User: The target is a DM13 domain-containing protein from a marine sediment metagenome, possibly just one domain of it: MAREDLTLNAITTDGVVHTPVAAAADGNMFRNSGRLFLLVTNAHGSEARTLTFPTPSQIGGLDIEDPAVVVAAGTTMLIGPFRPLLFNQVSGDDIGRVYIDYNDAADLIVAMYQM

The starting design is an 83-residue minibinder: DEEEEKLKKAFEEILKIAKAAYRKTNEDYDDFVEAFEEALKERGYKLIRVVADEDNEDGWFLIAVETKNGEVYLFAVRLDEED

Modelled complex:
């Protein structure tokens, strides 16, 4: 199954209440401007979750290890921004998007915010 | 409606706390965040993150806080604006 797009939510001077969606089991993605932030909550009682952001980048013909963020059980993190030159996919149908992969999407709720 | 008014009241309180902390710490980012987090805890809020927009010449901050009830509010504010 393919990764699912996340809807972008604008943040204004009036503020917003965070309204997340369940993380997709096969991963998520989003069209990245460089001014976007991912809010993630791990609702599990004891297990951490790891988000990985696969990058297309190679240096000197070597793959660069994908960046990862660990979200502790019961915590909420705001992750970002995502530098387009490092994170944006550069070929295929997903050009300009950033990928999000989960080691376990269960109990993760997420939303993408635009500054 | 009730949700909109609740957000507005929380925003006004959080903004007041943020401006006071920003001024008290002479606009130093690290000192501001520390003071802001401490003041938020006294009011039952939990600071998730403060983000300064380095590419934004207007000095915008993104502030994310969690309420006593577990709700998360996100705001875009200018703390160095006089008004």
């Amino acid at each position: 199954m393919a990764r699912e797009d996340l809807t972008l939510n604008a943040i204004t001077t009036d503020g917003v209440v965070h309204t997340p969606v369940a993380a997709a089991a096969d991963g998520n993605m989003f069209r990245n401007s460089g001014r976007l932030f991912l809010l993630v909550t791990n609702a599990h009682g004891s297990e951490a979750r790891t988000l990985t952001f696969p990058t297309p980048s190679q240096i000197g013909g070597l793959d660069i290890e994908d960046p990862a963020v660990v979200v502790a059980a019961g915590t909420t993190m705001l992750i970002g921004p995502f530098r387009p030159l490092l994170f944006n996919q550069v070929s295929g149908d997903d050009i300009g998007r950033v990928y999000i992969d989960y080691n376990d999407a269960a109990d993760l709720i997420v939303a993408m915010y635009q500054m | 409606d009730e949700e909109e008014e609740k957000l507005k009241k929380a925003f006004e309180e959080i903004l007041k706390i943020a401006k006071a902390a920003y001024r008290k710490t002479n606009e130093d980012y690290d000192d501001f965040v520390e003071a802001f987090e401490e003041a938020l805890k006294e009011r039952g809020y939990k600071l998730i993150r403060v983000v300064a927009d380095e590419d934004n010449e207007d000095g915008w901050f993104l502030i994310a806080v969690e309420t006593k009830n577990g709700e998360v509010y996100l705001f875009a504010v200018r703390l160095d604006e006089e008004d």

Where do they meet?

Expert: The binder's third strand pairs with a target loop through backbone hydrogen bonds to T12, V16 and H18. Its other strands cover a hydrophobic patch that includes target I11, F37, L39 and L78, with target R35 nearby. Nothing here is measured: all structures and effects on binding are a model's predictions. Mutations always refer to the binder, and each design is compared with the baseline, the best design so far.

User: What happens with R49H, L74V and A76H?

Expert: Binder R49 hydrogen-bonds to the backbone of target L78 and G80, L74 packs against target I11, V16, H18 and Y113, and A76 pairs with target T12. The combination is expected to reduce affinity. The hydrogen bonds at 49 and 76 disappear, and the shorter V74 stops packing against V16 and H18. H76 reaches target I11 and M115, apparently too little compensation.

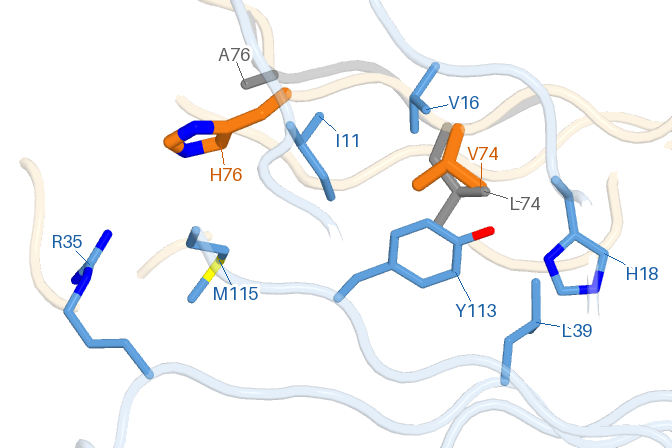
L74V and A76H near target I11, V16, H18 and Y113, with old side chains gray, new ones orange and target residues blue. Only one of the repeated predictions is pictured each time, with dashes for its possible hydrogen bonds; some don't hold up in repeat predictions, and the text doesn't count them.

User: And F11K, Y73N and F75S?

Expert: Binder F11 grazes target T13, while Y73 and F75 rest on target V17 and G15. This design is far inferior by the score, and no reliable complex emerges. Losing three aromatic rings at once may weaken both the interface and the binder's core.

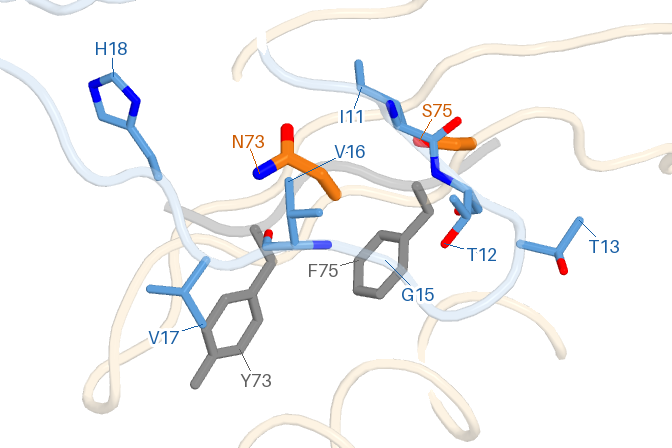
F75S and Y73N, overlaid on the baseline pose near target G15 and V17.

User: How about V51K, N56D and F61L?

Expert: Binder V51 packs against target F37; N56 and F61 only brush target R35 and M115. Affinity is expected to fall. K51 adds contact with target L78 and a hydrogen bond to the G80 backbone, but binder R49 loses both of its hydrogen bonds. The lysine may compete with the arginine, though the other mutations could contribute.

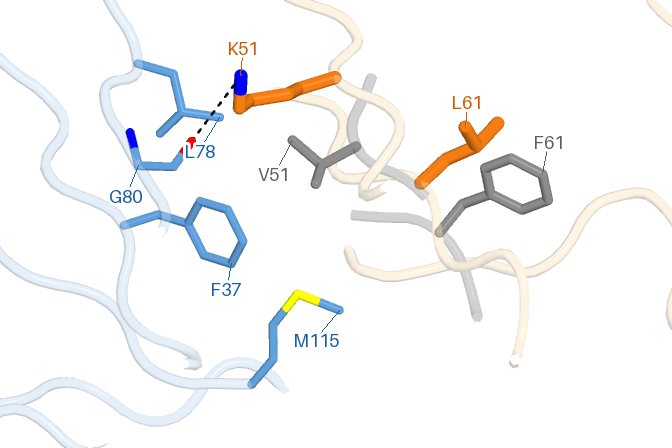
V51K and F61L with target F37, L78, G80 and M115.

User: What do L7E, R49N and D53N do?

Expert: Binder L7 touches target V17, R49 bonds to the target backbone, and D53 forms a salt bridge with target R35. The result is inferior by the score. E7 still meets V17, but N49 makes no hydrogen bonds to the target and neutral N53 loses the salt bridge. Removing two polar anchors is the likely cost.

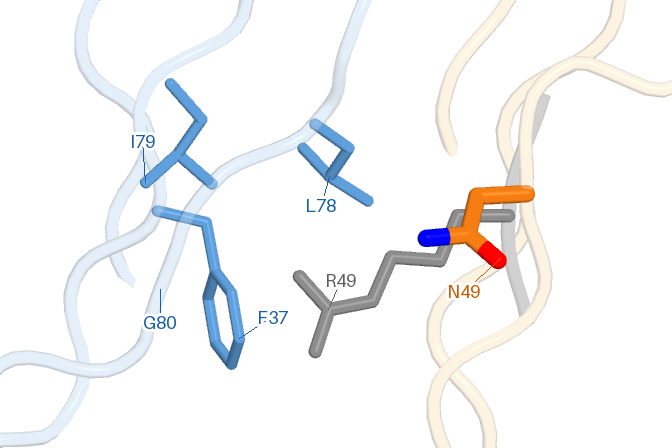
R49N beside target L78, I79 and G80.

User: What about F75I alone?

Expert: Binder F75 lies against target G15. The mutation is expected to enhance affinity, and this design becomes the baseline. I75 contacts target T13 and D14 as well as G15, suggesting that its branched shape fits this bend in the loop better than phenylalanine does.

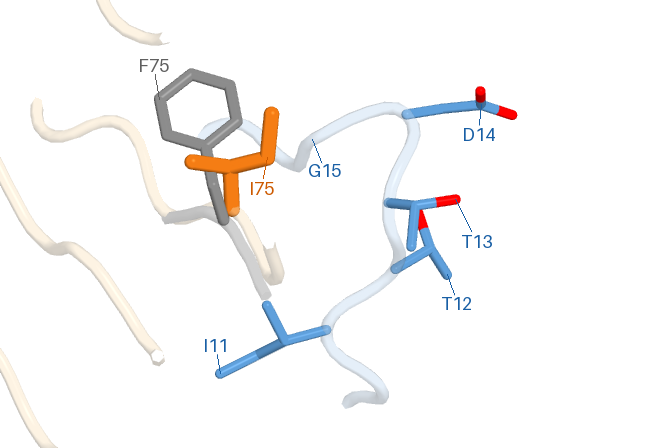
F75I against target T13, D14 and G15.

User: And V51M?

Expert: Binder V51 sits on target F37. By the score, methionine is inferior. It adds target L78, but binder R49 loses its bond to target G80, and D53 its packing on target M115. As with lysine, a longer side chain here seems to disturb its neighbors.

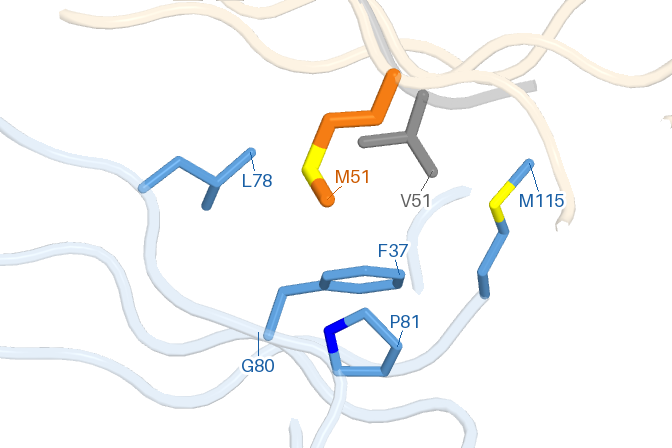
V51M near target F37, L78 and G80.

User: What comes of F61V with V72L?

Expert: Binder F61 skims target M115, while V72 pairs with target H18 and packs against H18 and L39. The pair is expected to reduce affinity. L72 keeps those contacts and gains target T76, which binder I48 loses. That exchange explains little; both changes might instead affect how the binder's sheet packs.

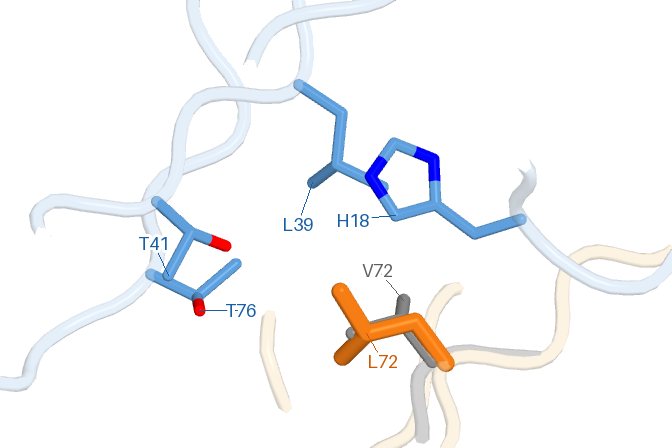
V72L with target H18, L39 and T76.

User: And I48L with V72S?

Expert: Binder I48 contacts target T76 and M77, and V72 covers target H18 and L39. A large drop in affinity is expected, with no dependable binding pose. Both mutations remove beta-branched residues, which favor strands, and serine also offers little hydrophobic surface.

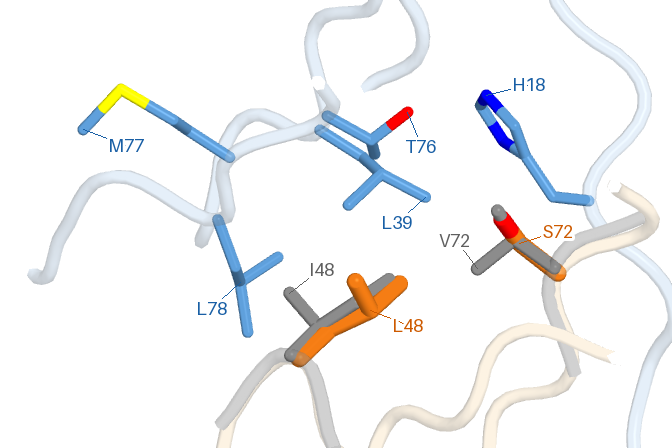
V72S and I48L, overlaid on the baseline pose near target H18, L39, T76 and M77.

User: How do D53F, D55R and E66M fare?

Expert: In the baseline, binder D53 and D55 both form salt bridges with target R35, and E66 lightly touches target T76. The design is far inferior by the score, and its placement is uncertain. Removing both acids and putting a positive charge near R35 plausibly turns attraction into repulsion.

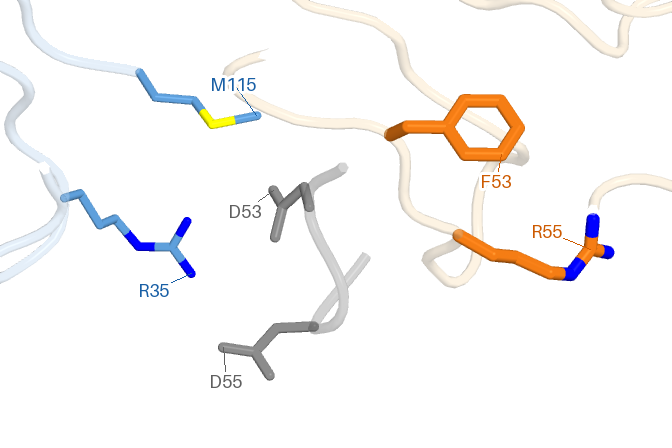
D53F and D55R, overlaid on the baseline pose near target R35 and M115.

User: What about L62I, A64R and V72Y?

Expert: Binder L62 packs against target I11, F37 and M115, A64 just reaches target L78, and V72 meets target H18 and L39. Together the mutations are expected to reduce affinity sharply, and no convincing complex forms. Arginine and tyrosine may crowd the hydrophobic patch, but their effects cannot be separated from that of L62I.

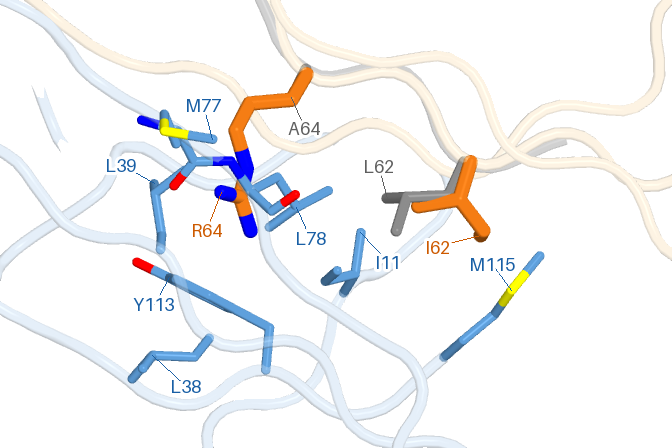
L62I and A64R, overlaid on the baseline pose near target I11, L39, L78 and M115.

User: And V72I with A76N?

Expert: Binder V72 and A76 pair with the backbone of target H18 and T12, and V72 also packs on H18 and L39. This design is far superior by the score and becomes the baseline. Both pairings survive. I72 trades L39 for target T76, and binder L74 picks up L39. N76 packs against target I11 and hydrogen-bonds to its backbone. An extra bond at one end of the strand and a larger beta-branched residue at the other could each help.

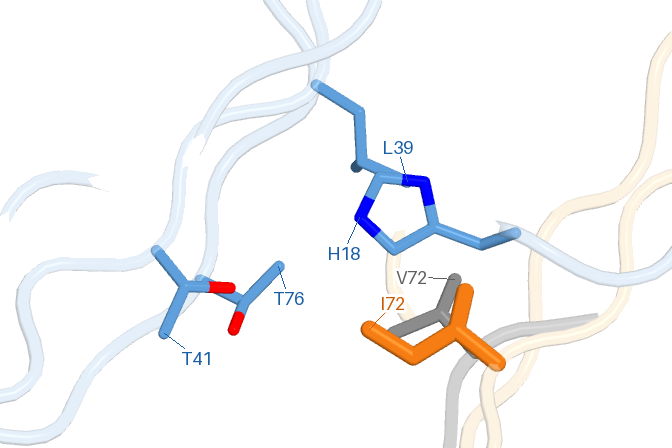
V72I with target H18, L39 and T76.

User: What does F11R do?

Expert: Binder F11, in the helix, now packs against target G15 and V16. Arginine is expected to reduce affinity. R11 bonds to the backbone of target T13 and touches D14, but farther away binder D53 loses its salt bridge to target R35, and both V51 and D53 leave target M115. Here the distant losses may outweigh the local gain.

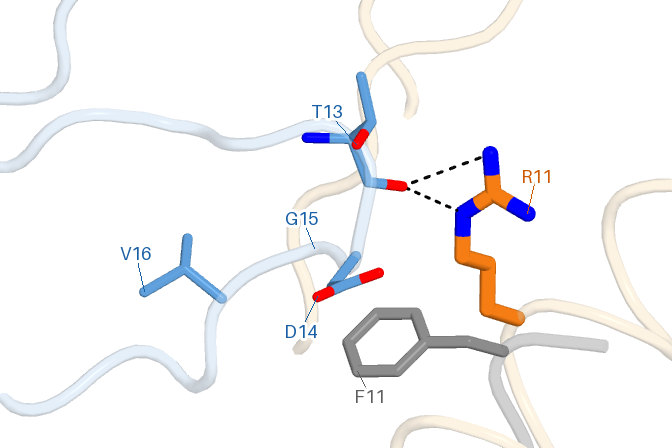
F11R beside target T13, D14, G15 and V16.

User: And I75Y?

Expert: Binder I75 touches target T13, D14 and G15. The score is essentially unchanged, so the baseline stays. Y75 keeps only G15, while binder L7 takes over from F11 against target G15 and V16. The rearranged packing appears to be an even trade.

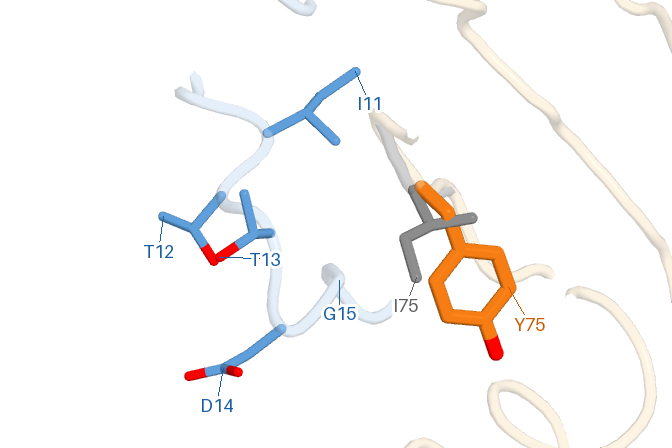
I75Y against target T13, D14 and G15.

User: How about F61H with L62K?

Expert: Binder F61 is barely in contact with target M115, whereas L62 sits among target I11, F37 and M115. The pair is far inferior by the score, without a trustworthy pose. Burying lysine's charge in that hydrophobic patch is a likely cause, though F61H may also destabilize the binder.

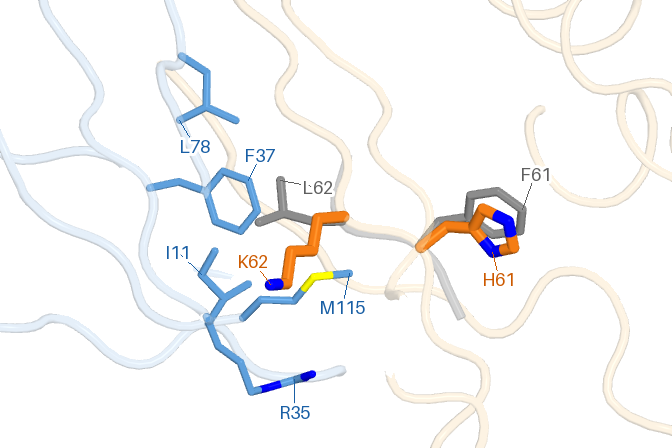
L62K and F61H, overlaid on the baseline pose near target I11, F37 and M115.

User: What happens with A64V?

Expert: Binder A64 makes glancing contact with target L78. Valine is expected to reduce affinity. It only brushes target L39 and L78, while binder R49 loses its bond to target G80 and V51 leaves target M115. The added bulk may nudge the sheet off the target.

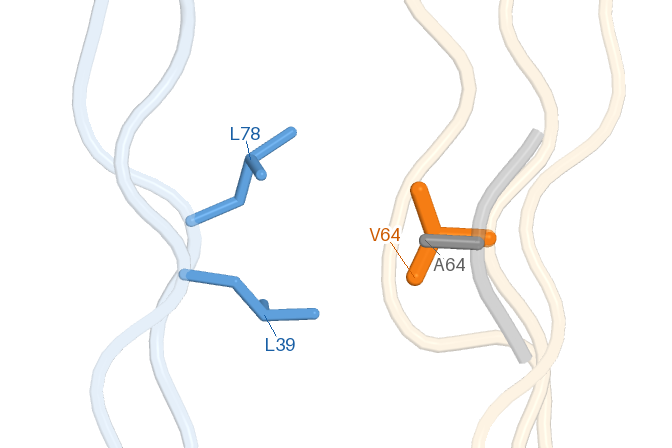
A64V near target L39 and L78.

User: And A64E?

Expert: This replaces the same alanine beside target L78. Affinity is expected to drop steeply, and the model cannot place the binder with confidence. Glutamate probably adds the cost of burying a charge to that of crowding.

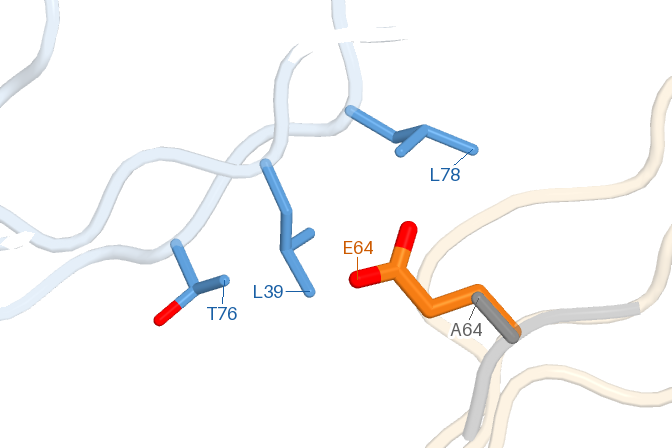
A64E, overlaid on the baseline pose near target L39, T76 and L78.

User: What about E3I with Y73F?

Expert: Binder E3 has no consistent target contact, and Y73 packs against target V17. The design is inferior by the score. I3 gains no steady contact, F73 keeps V17, and binder L74 loses target L39. These small shifts do not clearly explain the result.

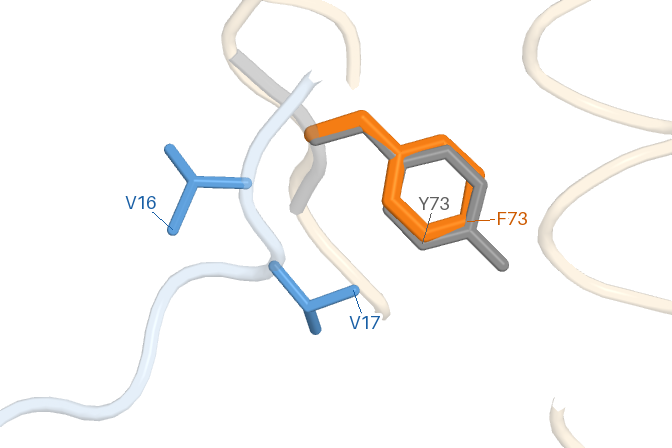
Y73F beside target V16 and V17.

User: And F11R, A20K and I75W?

Expert: Binder F11 rests on target G15 and V16, A20 makes no lasting target contact, and I75 meets target T13, D14 and G15. The combination is expected to enhance affinity and becomes the baseline. R11 bonds to the T13 backbone and W75 to the D14 backbone, with W75 also packing on D14 and G15. K20 stays off the target, and binder D53 keeps its salt bridge. Since F11R alone is inferior, its value may depend on its partners, perhaps with tryptophan filling space that F11 vacates.

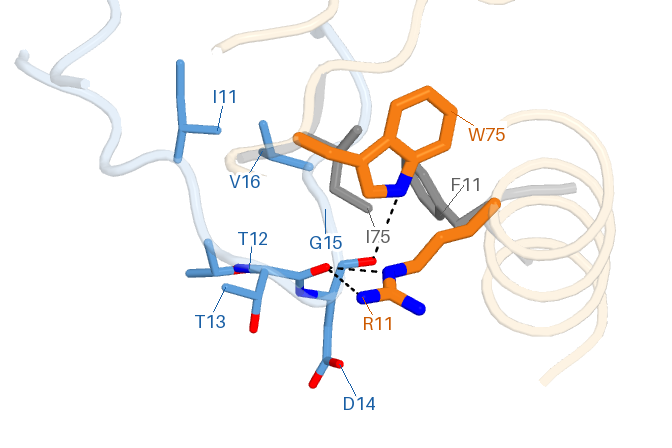
I75W and F11R with target T13, D14 and G15.

User: Which design is best overall?

Expert: That one, which carries F11R, A20K, V72I, F75W and A76N relative to the start. It is far superior to the starting design by the score, and its interface is predicted with confidence.

Its sequence is: DEEEEKLKKAREEILKIAKKAYRKTNEDYDDFVEAFEEALKERGYKLIRVVADEDNEDGWFLIAVETKNGEIYLWNVRLDEED

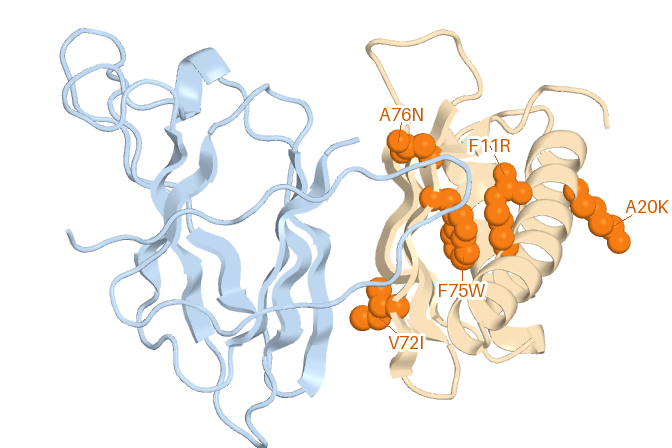
The whole final complex, with the target pale blue, the binder pale orange and side chains that differ from the start as orange spheres.

User: What does this target want from a binder?

Expert: The predictions favor a strand whose positions 72, 74 and 76 pair with the backbone of target H18, V16 and T12, with isoleucine at binder 72, leucine at 74 and asparagine at 76. Binder Y73 covers target V17. The target loop from I11 to D14 offers backbone hydrogen bonds to binder N76, R11 and W75, though the gains involving these residues come only from combined mutations.

Over the target's hydrophobic patch, the predictions favor leucine at binder 62, compact valine at 51 and small alanine at 64. At its edges they favor binder R49 reaching the backbone of target L78 and G80, and acids at binder 53 and 55 facing target R35.

They argue against longer side chains at binder 51, bulk at 64, charges at 62 or 64, and removing the polar anchors. A new contact may not pay if it displaces an existing one.